Q: The target is a GreA/GreB family elongation factor from Chitinophagaceae, possibly a single domain of it: MQKTKKSLLLTAGDYDMIHALLKDNTSKRWFNREEAEDLQEELKKATVVSRETIPLDVVMLYSQVTIREEGSKQLRSFTIVPPAKADIAKMKISVFSPMGTALIGYAKGEKVQWRVPAGLKTFRIVEVEHPLN

The starting design is a 66-residue minibinder: GSMSPVELRAYEEVMQELRDLAEKYPQLAGAVEPIIKMMEGQDPRGKAILVDLVRHFIRAMDAAAQ

Backbone model:
């Protein structure tokens, strides 16, 4: 899938973890094989940067990301996690989900889009927070 | 904001899919119930935004339970 976006920015740690999860692949355990394949294609195009140089406002694994739907003032926050840690009741979404794939590697202030039954929805990244460590 | 008729139907469908999943796989009831409660507590825009995420989660649970 070719989203209209800049190159993903990933730390080496996130790149390696996502790549290992895709390779461990038994893809039968991921939510949707098509989404995993989309992320695999995006990973090939990713710019891998050092932890010291990556901007702190870039969405990474375990980031808490706050988004706003275009045309709305409502904010929603999600934590981006590996598939095994997904728990939508606690707003932990898999990096392989459509929204997780759309957010990973993007930065505060950027727009992302994903498809819903009512059409294409556009969201803006308002805040990115990272865990300590 | 409120849900459009299309969005409301999608929400009602996903909520029924959650209940159906718990009936089909009783061992998933413990995972499904918190999701139902979370969705019921959302305002209308939250419901509309989360429908597709929840549907993807349902698909994953269904596949894993097979």
């Amino acid at each position: 899938m070719q989203k209209t976006k800049k190159s993903l920015l990933l730390t080496a740690g996130d790149y390696d973890m996502i790549h290992a999860l895709l390779k461990d692949n038994t893809s039968k355990r991921w939510f949707n094989r098509e989404e995993a394949e989309d992320l695999q294609e995006e990973l090939k195009k990713a710019t891998v940067v050092s932890r010291e140089t990556i901007p702190l406002d870039v969405v990474m694994l375990y980031s808490q990301v706050t988004i706003r739907e275009e045309g709305s003032k409502q904010l929603r926050s999600f934590t981006i996690v590996p598939p095994a840690k997904a728990d939508i009741a606690k707003m932990k979404i898999s990096v392989f989900s459509p929204m997780g794939t759309a957010l990973i590697g993007y930065a505060k202030g950027e727009k992302v889009q994903w498809r819903v039954p009512a059409g294409l929805k556009t969201f803006r990244i308002v805040e990115v927070e990272h865990p300590l460590n | 904001g409120s849900m459009s008729p299309v969005e409301l139907r999608a929400y009602e469908e996903v909520m029924q899919e959650l209940r159906d999943l718990a009936e089909k796989y009783p061992q998933l009831a413990g995972a499904v119930e918190p999701i139902i409660k979370m969705m019921e507590g959302q305002d209308p825009r939250g419901k509309a935004i989360l429908v597709d995420l929840v549907r993807h989660f349902i698909r994953a649970m269904d596949a894993a339970a097979q």

Where do they meet?

A: Mostly along the binder's third helix, which lies against the target's hydrophobic Phe78, Ile88, Met91, Met99 and Phe123, with charged Glu35, Glu69 and Arg76 at the edges. The binder's second helix also touches target Ile88, and its first reaches target Ala118 and Lys121. Every structure and binding outcome here is computed, with nothing measured. All substitutions are in the binder, and each variant is compared with the parent sequence, the best design up to that point.

Q: What does p.Ala60Met/p.Ala64Asp do?

A: Neither alanine, both in the third helix, has a steady contact. Predicted binding is stronger, and this becomes the parent sequence. Met60 packs against target Trp30 and Pro83, and Asp64 forms a salt bridge with target Arg29. The longer side chains probably extend the interface, although some contacts around target Ala118 disappear.

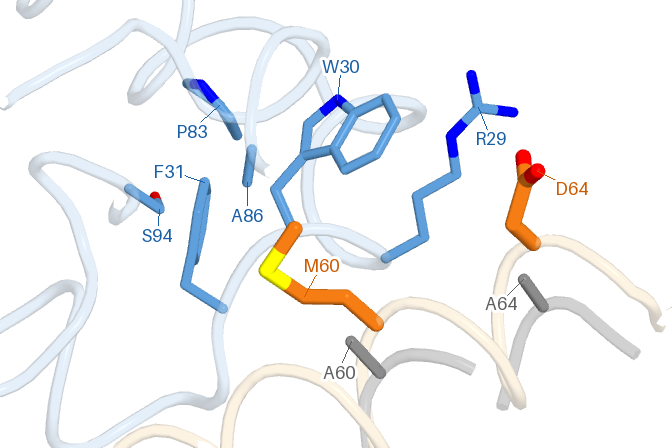
p.Ala60Met/p.Ala64Asp near target Arg29, Trp30 and Pro83, with old side chains gray, new ones orange and target residues blue. In every panel, a dashed line is a polar contact in that particular model; the discussion ignores those that don't recur across predictions.

Q: And p.Arg59Asn/p.Ala63His, in the same helix?

A: Arg59 pairs with target Glu35, while Ala63 grazes target Arg29. Predicted affinity falls. His63 rests on that arginine, but Asn59 has no steady partner, and binder His56 also loses its hydrogen bond to Glu35. Leaving this carboxylate unpartnered is a likely cost.

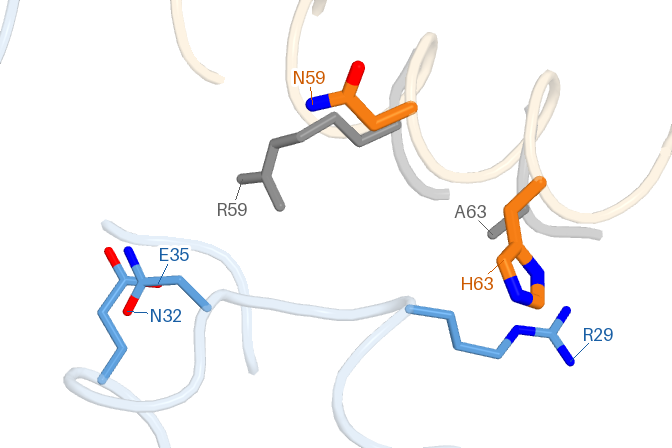
p.Arg59Asn/p.Ala63His beside target Arg29 and Glu35.

Q: How about p.Ala48Tyr/p.Phe57Tyr?

A: Ala48 brushes target Val116 and Pro117; Phe57 lies on target Ala86, Asp87 and Ile88. The variant is inferior by the score. Tyr48 reaches target Val116 and Lys121, and Tyr57 hydrogen-bonds to the backbone of target Ser94. Binder Ile49 and Leu53 lose contacts, so the added bulk may shift the helix.

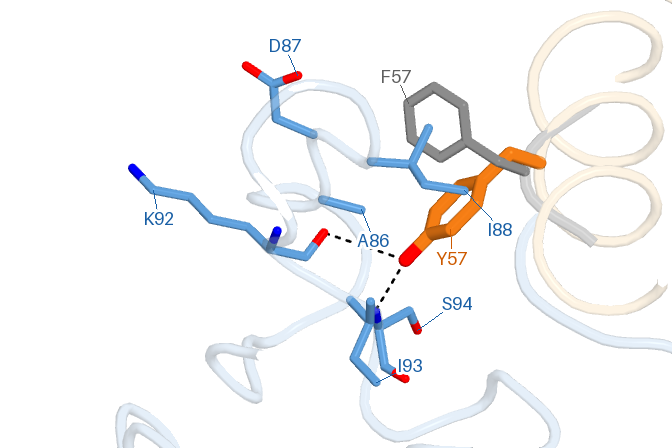
p.Phe57Tyr near target Ala86, Ile88 and Ser94.

Q: What happens with p.Ile35Leu/p.Met60Leu?

A: Ile35, in the second helix, touches target Ile88, and Met60 touches target Trp30 and Pro83. Predicted binding is far weaker. Leu35 adds target Ala89, Leu60 trades Pro83 for target Phe31, and binder Phe57 loses target Ala86 and Asp87. These modest shifts don't explain so large a drop.

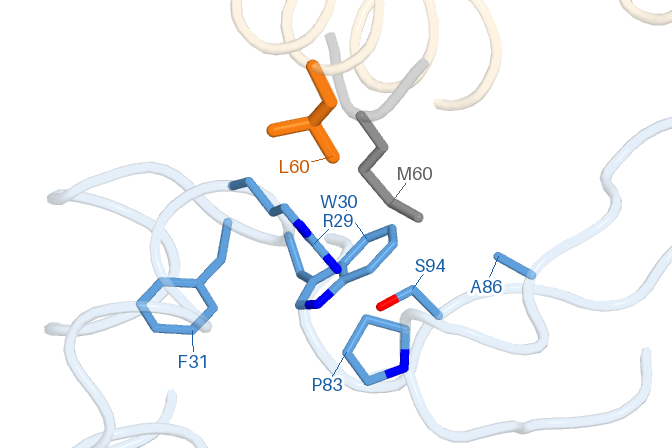
p.Met60Leu near target Trp30, Phe31 and Pro83.

Q: And p.Ile49Tyr/p.Leu50Lys?

A: In mid-helix, Ile49 contacts target Glu69 and Phe123, and Leu50 contacts target Phe78 and Met91. The pair is computed to be highly unfavorable, and the binder cannot be placed reliably. A charge on a hydrophobic patch and a ring too large for its space are both plausible causes.

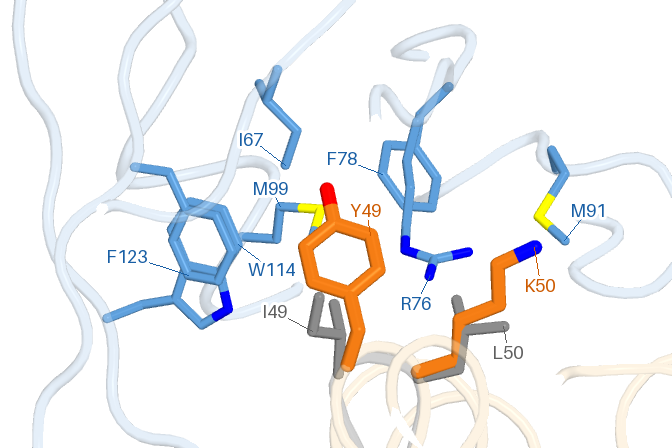
p.Ile49Tyr/p.Leu50Lys, overlaid on the parent's pose, near target Phe78, Met91 and Phe123.

Q: What about p.Arg45Glu/p.Asp52Asn?

A: Arg45, early in the third helix, pairs with target Glu69 but sits near the positive target Lys121. Asp52 only skims target Arg115. Predicted affinity rises, and both substitutions are carried forward. Glu45 bonds with target Ser72 and forms a salt bridge with target Arg76, though it lies near the like-charged Glu69. Asn52 hydrogen-bonds to the Arg115 backbone, perhaps because an amide can donate where a carboxylate cannot. Either change could supply the gain.

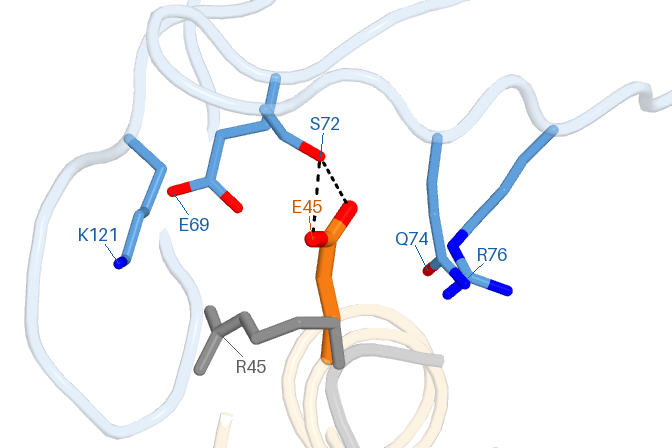
p.Arg45Glu among target Glu69, Ser72, Arg76 and Lys121.

Q: How does p.Leu53Glu/p.Phe57His fare?

A: Leu53 now rests on target Met99, and Phe57 on target Ala86, Asp87 and Ile88. This variant is superior by the score and becomes the parent sequence. Glu53 still touches Met99 while hydrogen-bonding to its backbone and to target Ser97; the smaller His57 keeps Ala86 and Ile88. Glutamate may satisfy polar groups that leucine cannot, though its share of the gain is unknown.

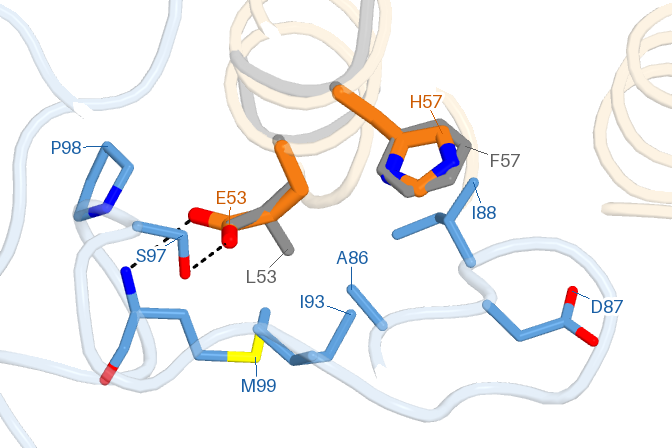
p.Leu53Glu/p.Phe57His near target Ile88, Ser97 and Met99.

Q: And p.Ala48Asp/p.Met60Leu?

A: Ala48 hardly reaches target Val116 and Pro117, while Met60 spans target Trp30 and Pro83. Predicted binding is about the same, so the parent stays. Asp48 gains a salt bridge to target Lys121 and a bond to the target Ala118 backbone; Leu60 keeps only Trp30. Gain and loss may cancel, or both may be small. Leu60 evidently need not cause a large drop.

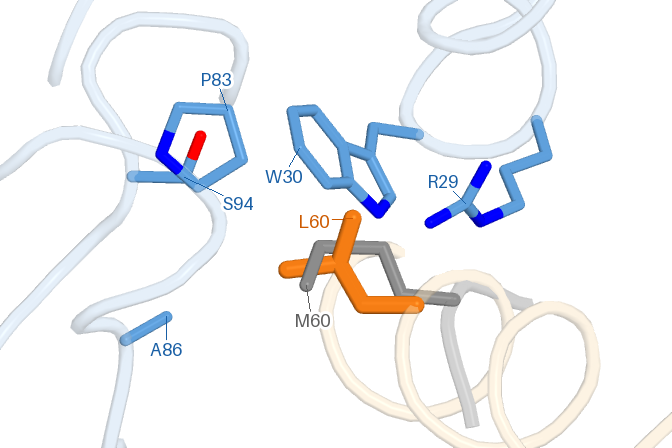
p.Met60Leu beside target Trp30 and Pro83.

Q: What comes of p.His56Arg/p.Ala63Gly?

A: His56 hydrogen-bonds to target Glu35 and leans on target Phe96 and Ser97; Ala63 touches target Arg29. Predicted affinity falls. Arg56 forms a salt bridge with Glu35 and bonds to the target Trp30 backbone, but leaves Phe96, and Gly63 has no steady contact. Lost packing, or glycine loosening the helix, may outweigh the new bonds.

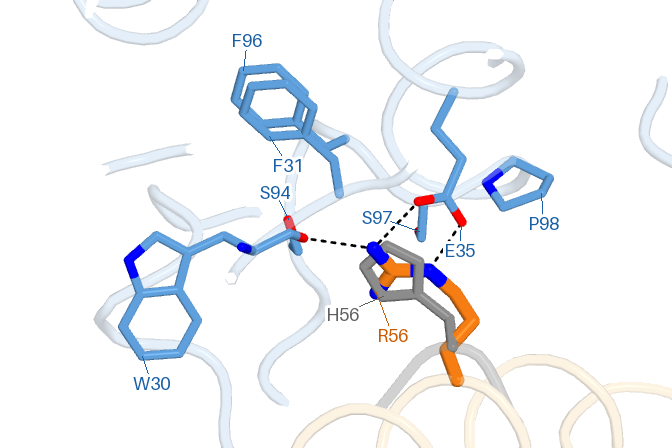
p.His56Arg near target Trp30, Glu35 and Phe96.

Q: And p.Val6Phe/p.Ala63Ser?

A: Val6, in the first helix, grazes target Pro117, and Ala63 meets target Arg29. The score hardly moves, and neither change is kept. Phe6 covers target Pro117 and Ala118, and Ser63 adds a bond to the Arg29 backbone. Such peripheral contacts seem to count for little.

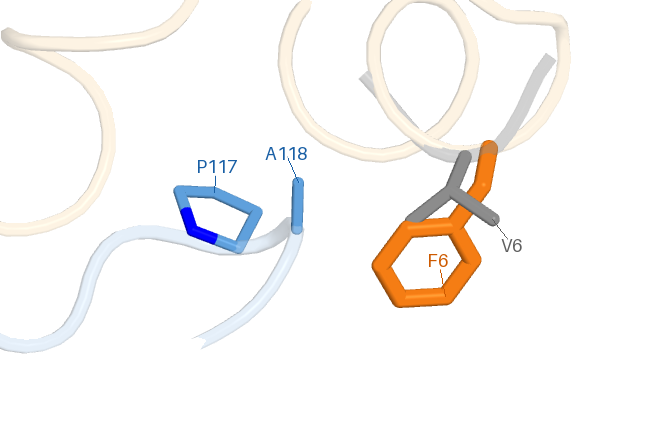
p.Val6Phe beside target Pro117 and Ala118.

Q: What does p.Ile49Phe/p.Glu53Asn do?

A: Ile49 sits on target Phe123, and Glu53 bonds to target Ser97 and the Met99 backbone. Predicted binding is weaker. Asn53 keeps those bonds, and Phe49 reaches further, to target Ile67, Arg76, Met99 and Trp114. Binder Glu45, however, loses its bond to target Ser72. The ring may displace its neighbor, or the shorter, neutral asparagine may bond less well.

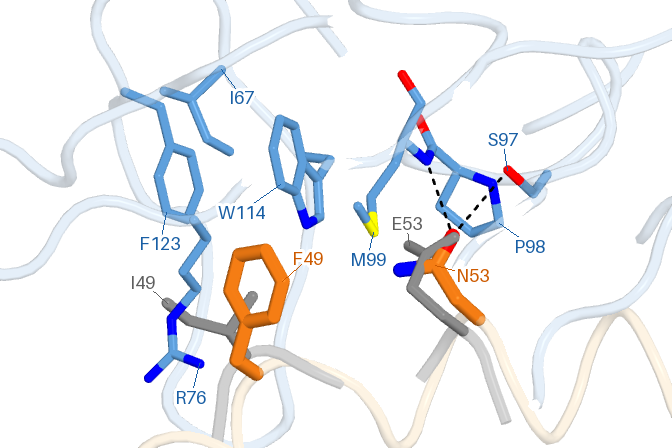
p.Ile49Phe/p.Glu53Asn near target Arg76, Ser97, Met99 and Phe123.

Q: How about p.Val51Ile/p.Asp64Gln?

A: Val51 touches target Pro117, and Asp64 pairs with target Arg29. Predicted affinity is essentially unchanged, and the parent stands. Ile51 keeps the proline contact, while Gln64 exchanges the salt bridge for packing on target Trp30. That bridge, near the helix end, appears replaceable.

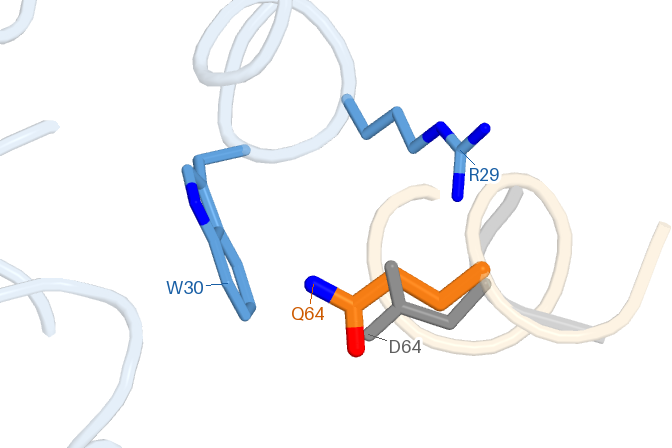
p.Asp64Gln beside target Arg29 and Trp30.

Q: And p.Val6Phe/p.Glu53Tyr?

A: Val6 barely meets target Pro117; Glu53 bonds to target Ser97 and Met99. The change is computed to be unfavorable. Phe6 lies on Pro117, and Tyr53 touches target Trp30, Ile88 and Ile93 and bonds to the target Ser94 backbone. Glutamate's hydrogen bonds vanish, as do those from binder Asn52 to target Arg115 and binder His56 to target Glu35. Since Phe6 was tolerated earlier, tyrosine is the likelier cause.

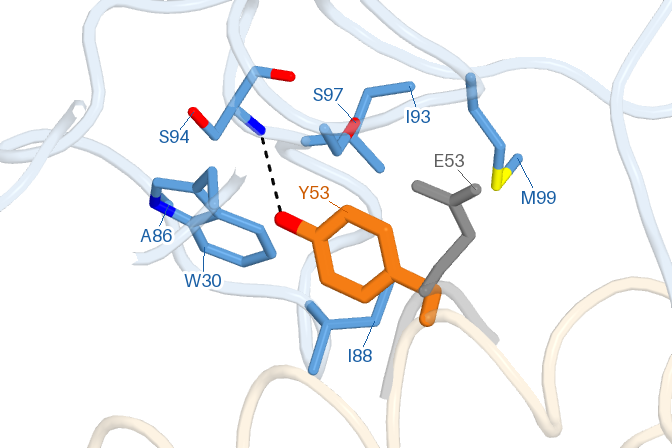
p.Glu53Tyr among target Trp30, Ile88, Ser94 and Met99.

Q: What happens with p.Pro34Val/p.Glu53Asn?

A: Pro34, in the second helix, brushes target Ala89, and Glu53 holds target Ser97 and Met99. Predicted affinity falls steeply, and no dependable binding arrangement emerges. Asn53 allowed one before, so losing proline's backbone constraint may contribute, but there are no contacts to confirm that.

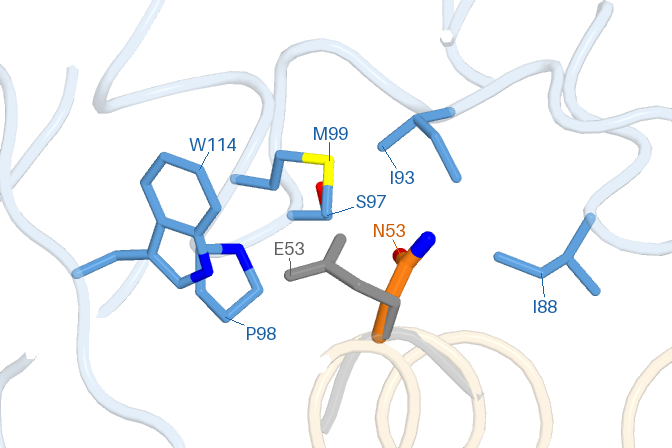
p.Glu53Asn, overlaid on the parent's pose, near target Ser97, Pro98 and Met99.

Q: And p.His56Lys/p.Asp64Trp?

A: His56 engages target Glu35, Phe96 and Ser97, and Asp64 pairs with target Arg29. The variant is inferior by the score. Trp64 lies against Arg29. Lys56 forms a salt bridge with Glu35 and touches target Pro98, but leaves Phe96 and Ser97, while binder Arg59 loses its own bridge to Glu35. As with arginine, a long cation seems a poor substitute for histidine's compact ring.

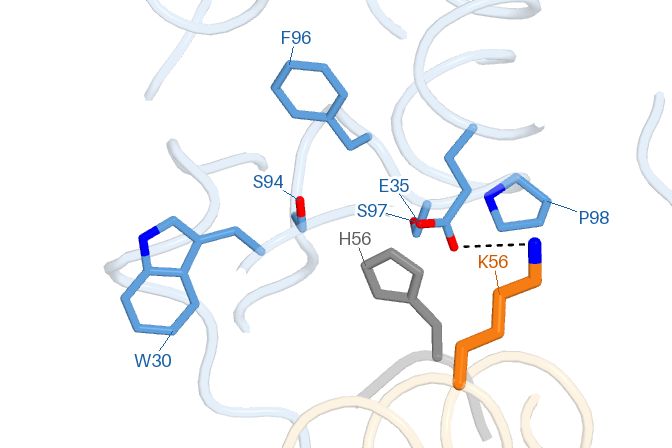
p.His56Lys near target Glu35, Phe96 and Pro98.

Q: What about p.Pro34Arg/p.Asp64Arg?

A: Pro34 skims target Ala89, and Asp64 bridges to target Arg29. Predicted binding holds level, so neither is adopted. Arg34 pairs with target Asp87, and Arg64 packs on target Trp30. One salt bridge may offset the other. Proline is evidently not essential at 34, so its loss alone is unlikely to explain the Val34 variant's drop.

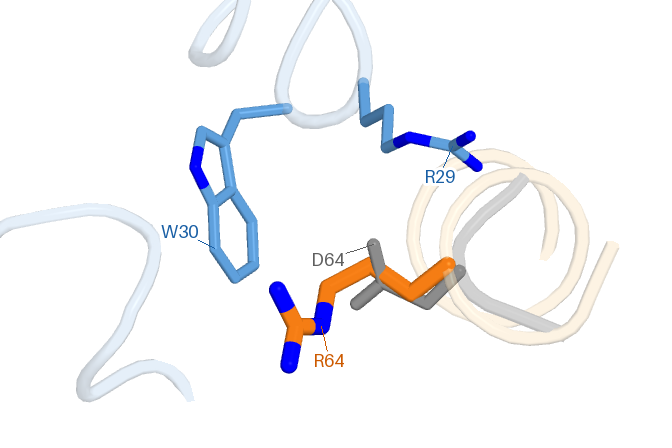
p.Asp64Arg beside target Arg29 and Trp30.

Q: How does p.Leu50Met/p.Glu53Trp fare?

A: Leu50 fits against target Phe78 and Met91, and Glu53 bonds to target Ser97 and Met99. Predicted binding is much weaker. Met50 keeps only Met91, and Trp53 turns to target Phe78, Ile88 and Ile93, abandoning the hydrogen bonds. Binder Glu45 and His56 lose their links to target Arg76 and Glu35, suggesting that the large ring unseats the helix.

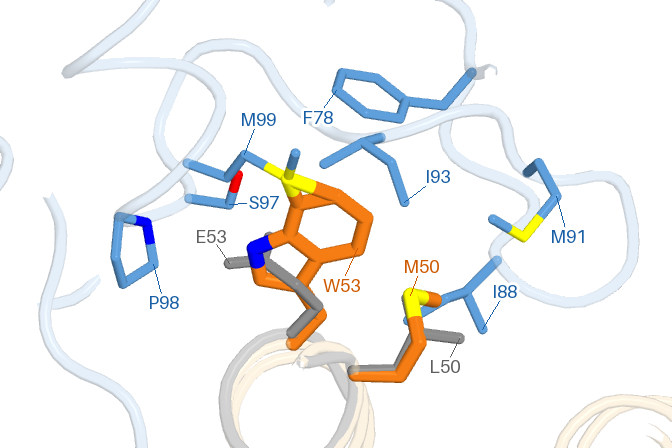
p.Leu50Met/p.Glu53Trp near target Phe78, Met91 and Met99.

Q: And p.Asp43Trp/p.Ile49Tyr?

A: Asp43, in the loop before the third helix, pairs with target Arg76; Ile49 touches target Phe123. The combination is computed to be strongly unfavorable. Trp43 gives up the salt bridge and rests on target Gln74. Tyr49 bonds to target Glu69 and packs on Arg76, while binder Glu45 loses target Ser72, as it did with Phe49. Crowding and the lost charge pair could both matter.

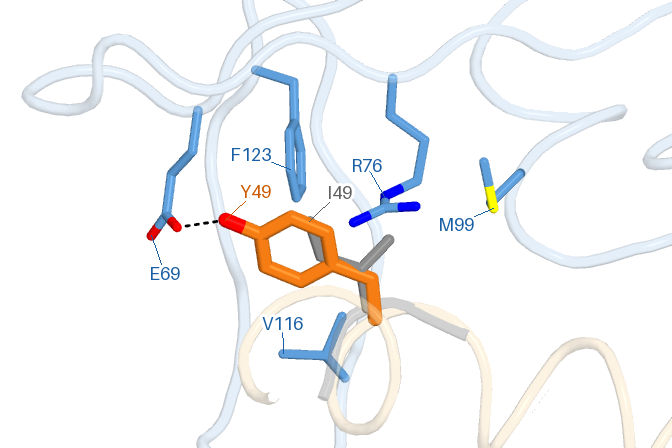
p.Ile49Tyr among target Glu69, Arg76 and Phe123.

Q: What does p.Glu45Gln/p.Val51Ile do?

A: Glu45 engages target Ser72, Gln74 and Arg76, close to target Glu69; Val51 touches target Pro117. Predicted affinity barely changes, and the parent is retained. Ile51 keeps its contact, and Gln45 hydrogen-bonds to Glu69 instead of its former partners. Relief from repulsion may balance the lost salt bridge.

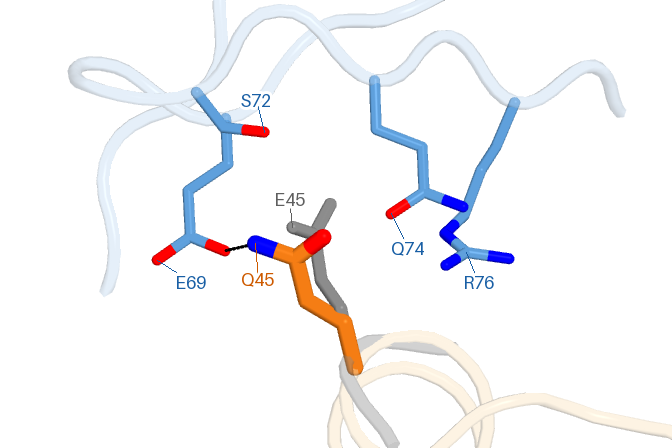
p.Glu45Gln among target Glu69, Ser72 and Arg76.

Q: Which design is best overall?

A: The one carrying p.Arg45Glu/p.Asp52Asn/p.Leu53Glu/p.Phe57His/p.Ala60Met/p.Ala64Asp. It is far superior to the start by the score, and its interface is modelled with confidence. Its sequence is: GSMSPVELRAYEEVMQELRDLAEKYPQLAGAVEPIIKMMEGQDPEGKAILVNEVRHHIRMMDADAQ

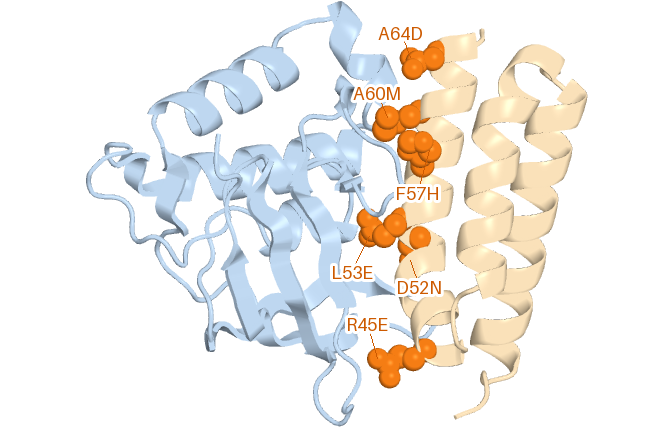
The whole final complex, with the target pale blue, the binder pale orange and side chains that differ from the start as orange spheres.

Q: What does this target want from a binder?

A: Substitutions came in pairs, so single-position preferences are inferences. The predictions favor one main helix combining moderate hydrophobic side chains with well-placed polar ones. Binder Ile49 and Leu50 cover target Phe123, Phe78 and Met91, supported by binder Ile35 and Met38 around target Ile88. Binder Glu53 bonds to target Ser97 and the Met99 backbone, and binder Asn52 to the target Arg115 backbone. Binder His56 and Arg59 serve target Glu35, binder His57 fits against target Ala86 and Ile88, and binder Met60 reaches target Trp30 and Pro83. Near target Arg76, the predictions favor an acid at binder position 43 and glutamate or glutamine at 45. Binder positions 6, 51 and 64 appear more forgiving.

They disfavor variants with large aromatics at binder positions 49 or 53, lysine at 50, long cations at 56, or no salt bridge from 43 or 59. Extra contacts seem to help little when they displace the hydrogen bonds already in place.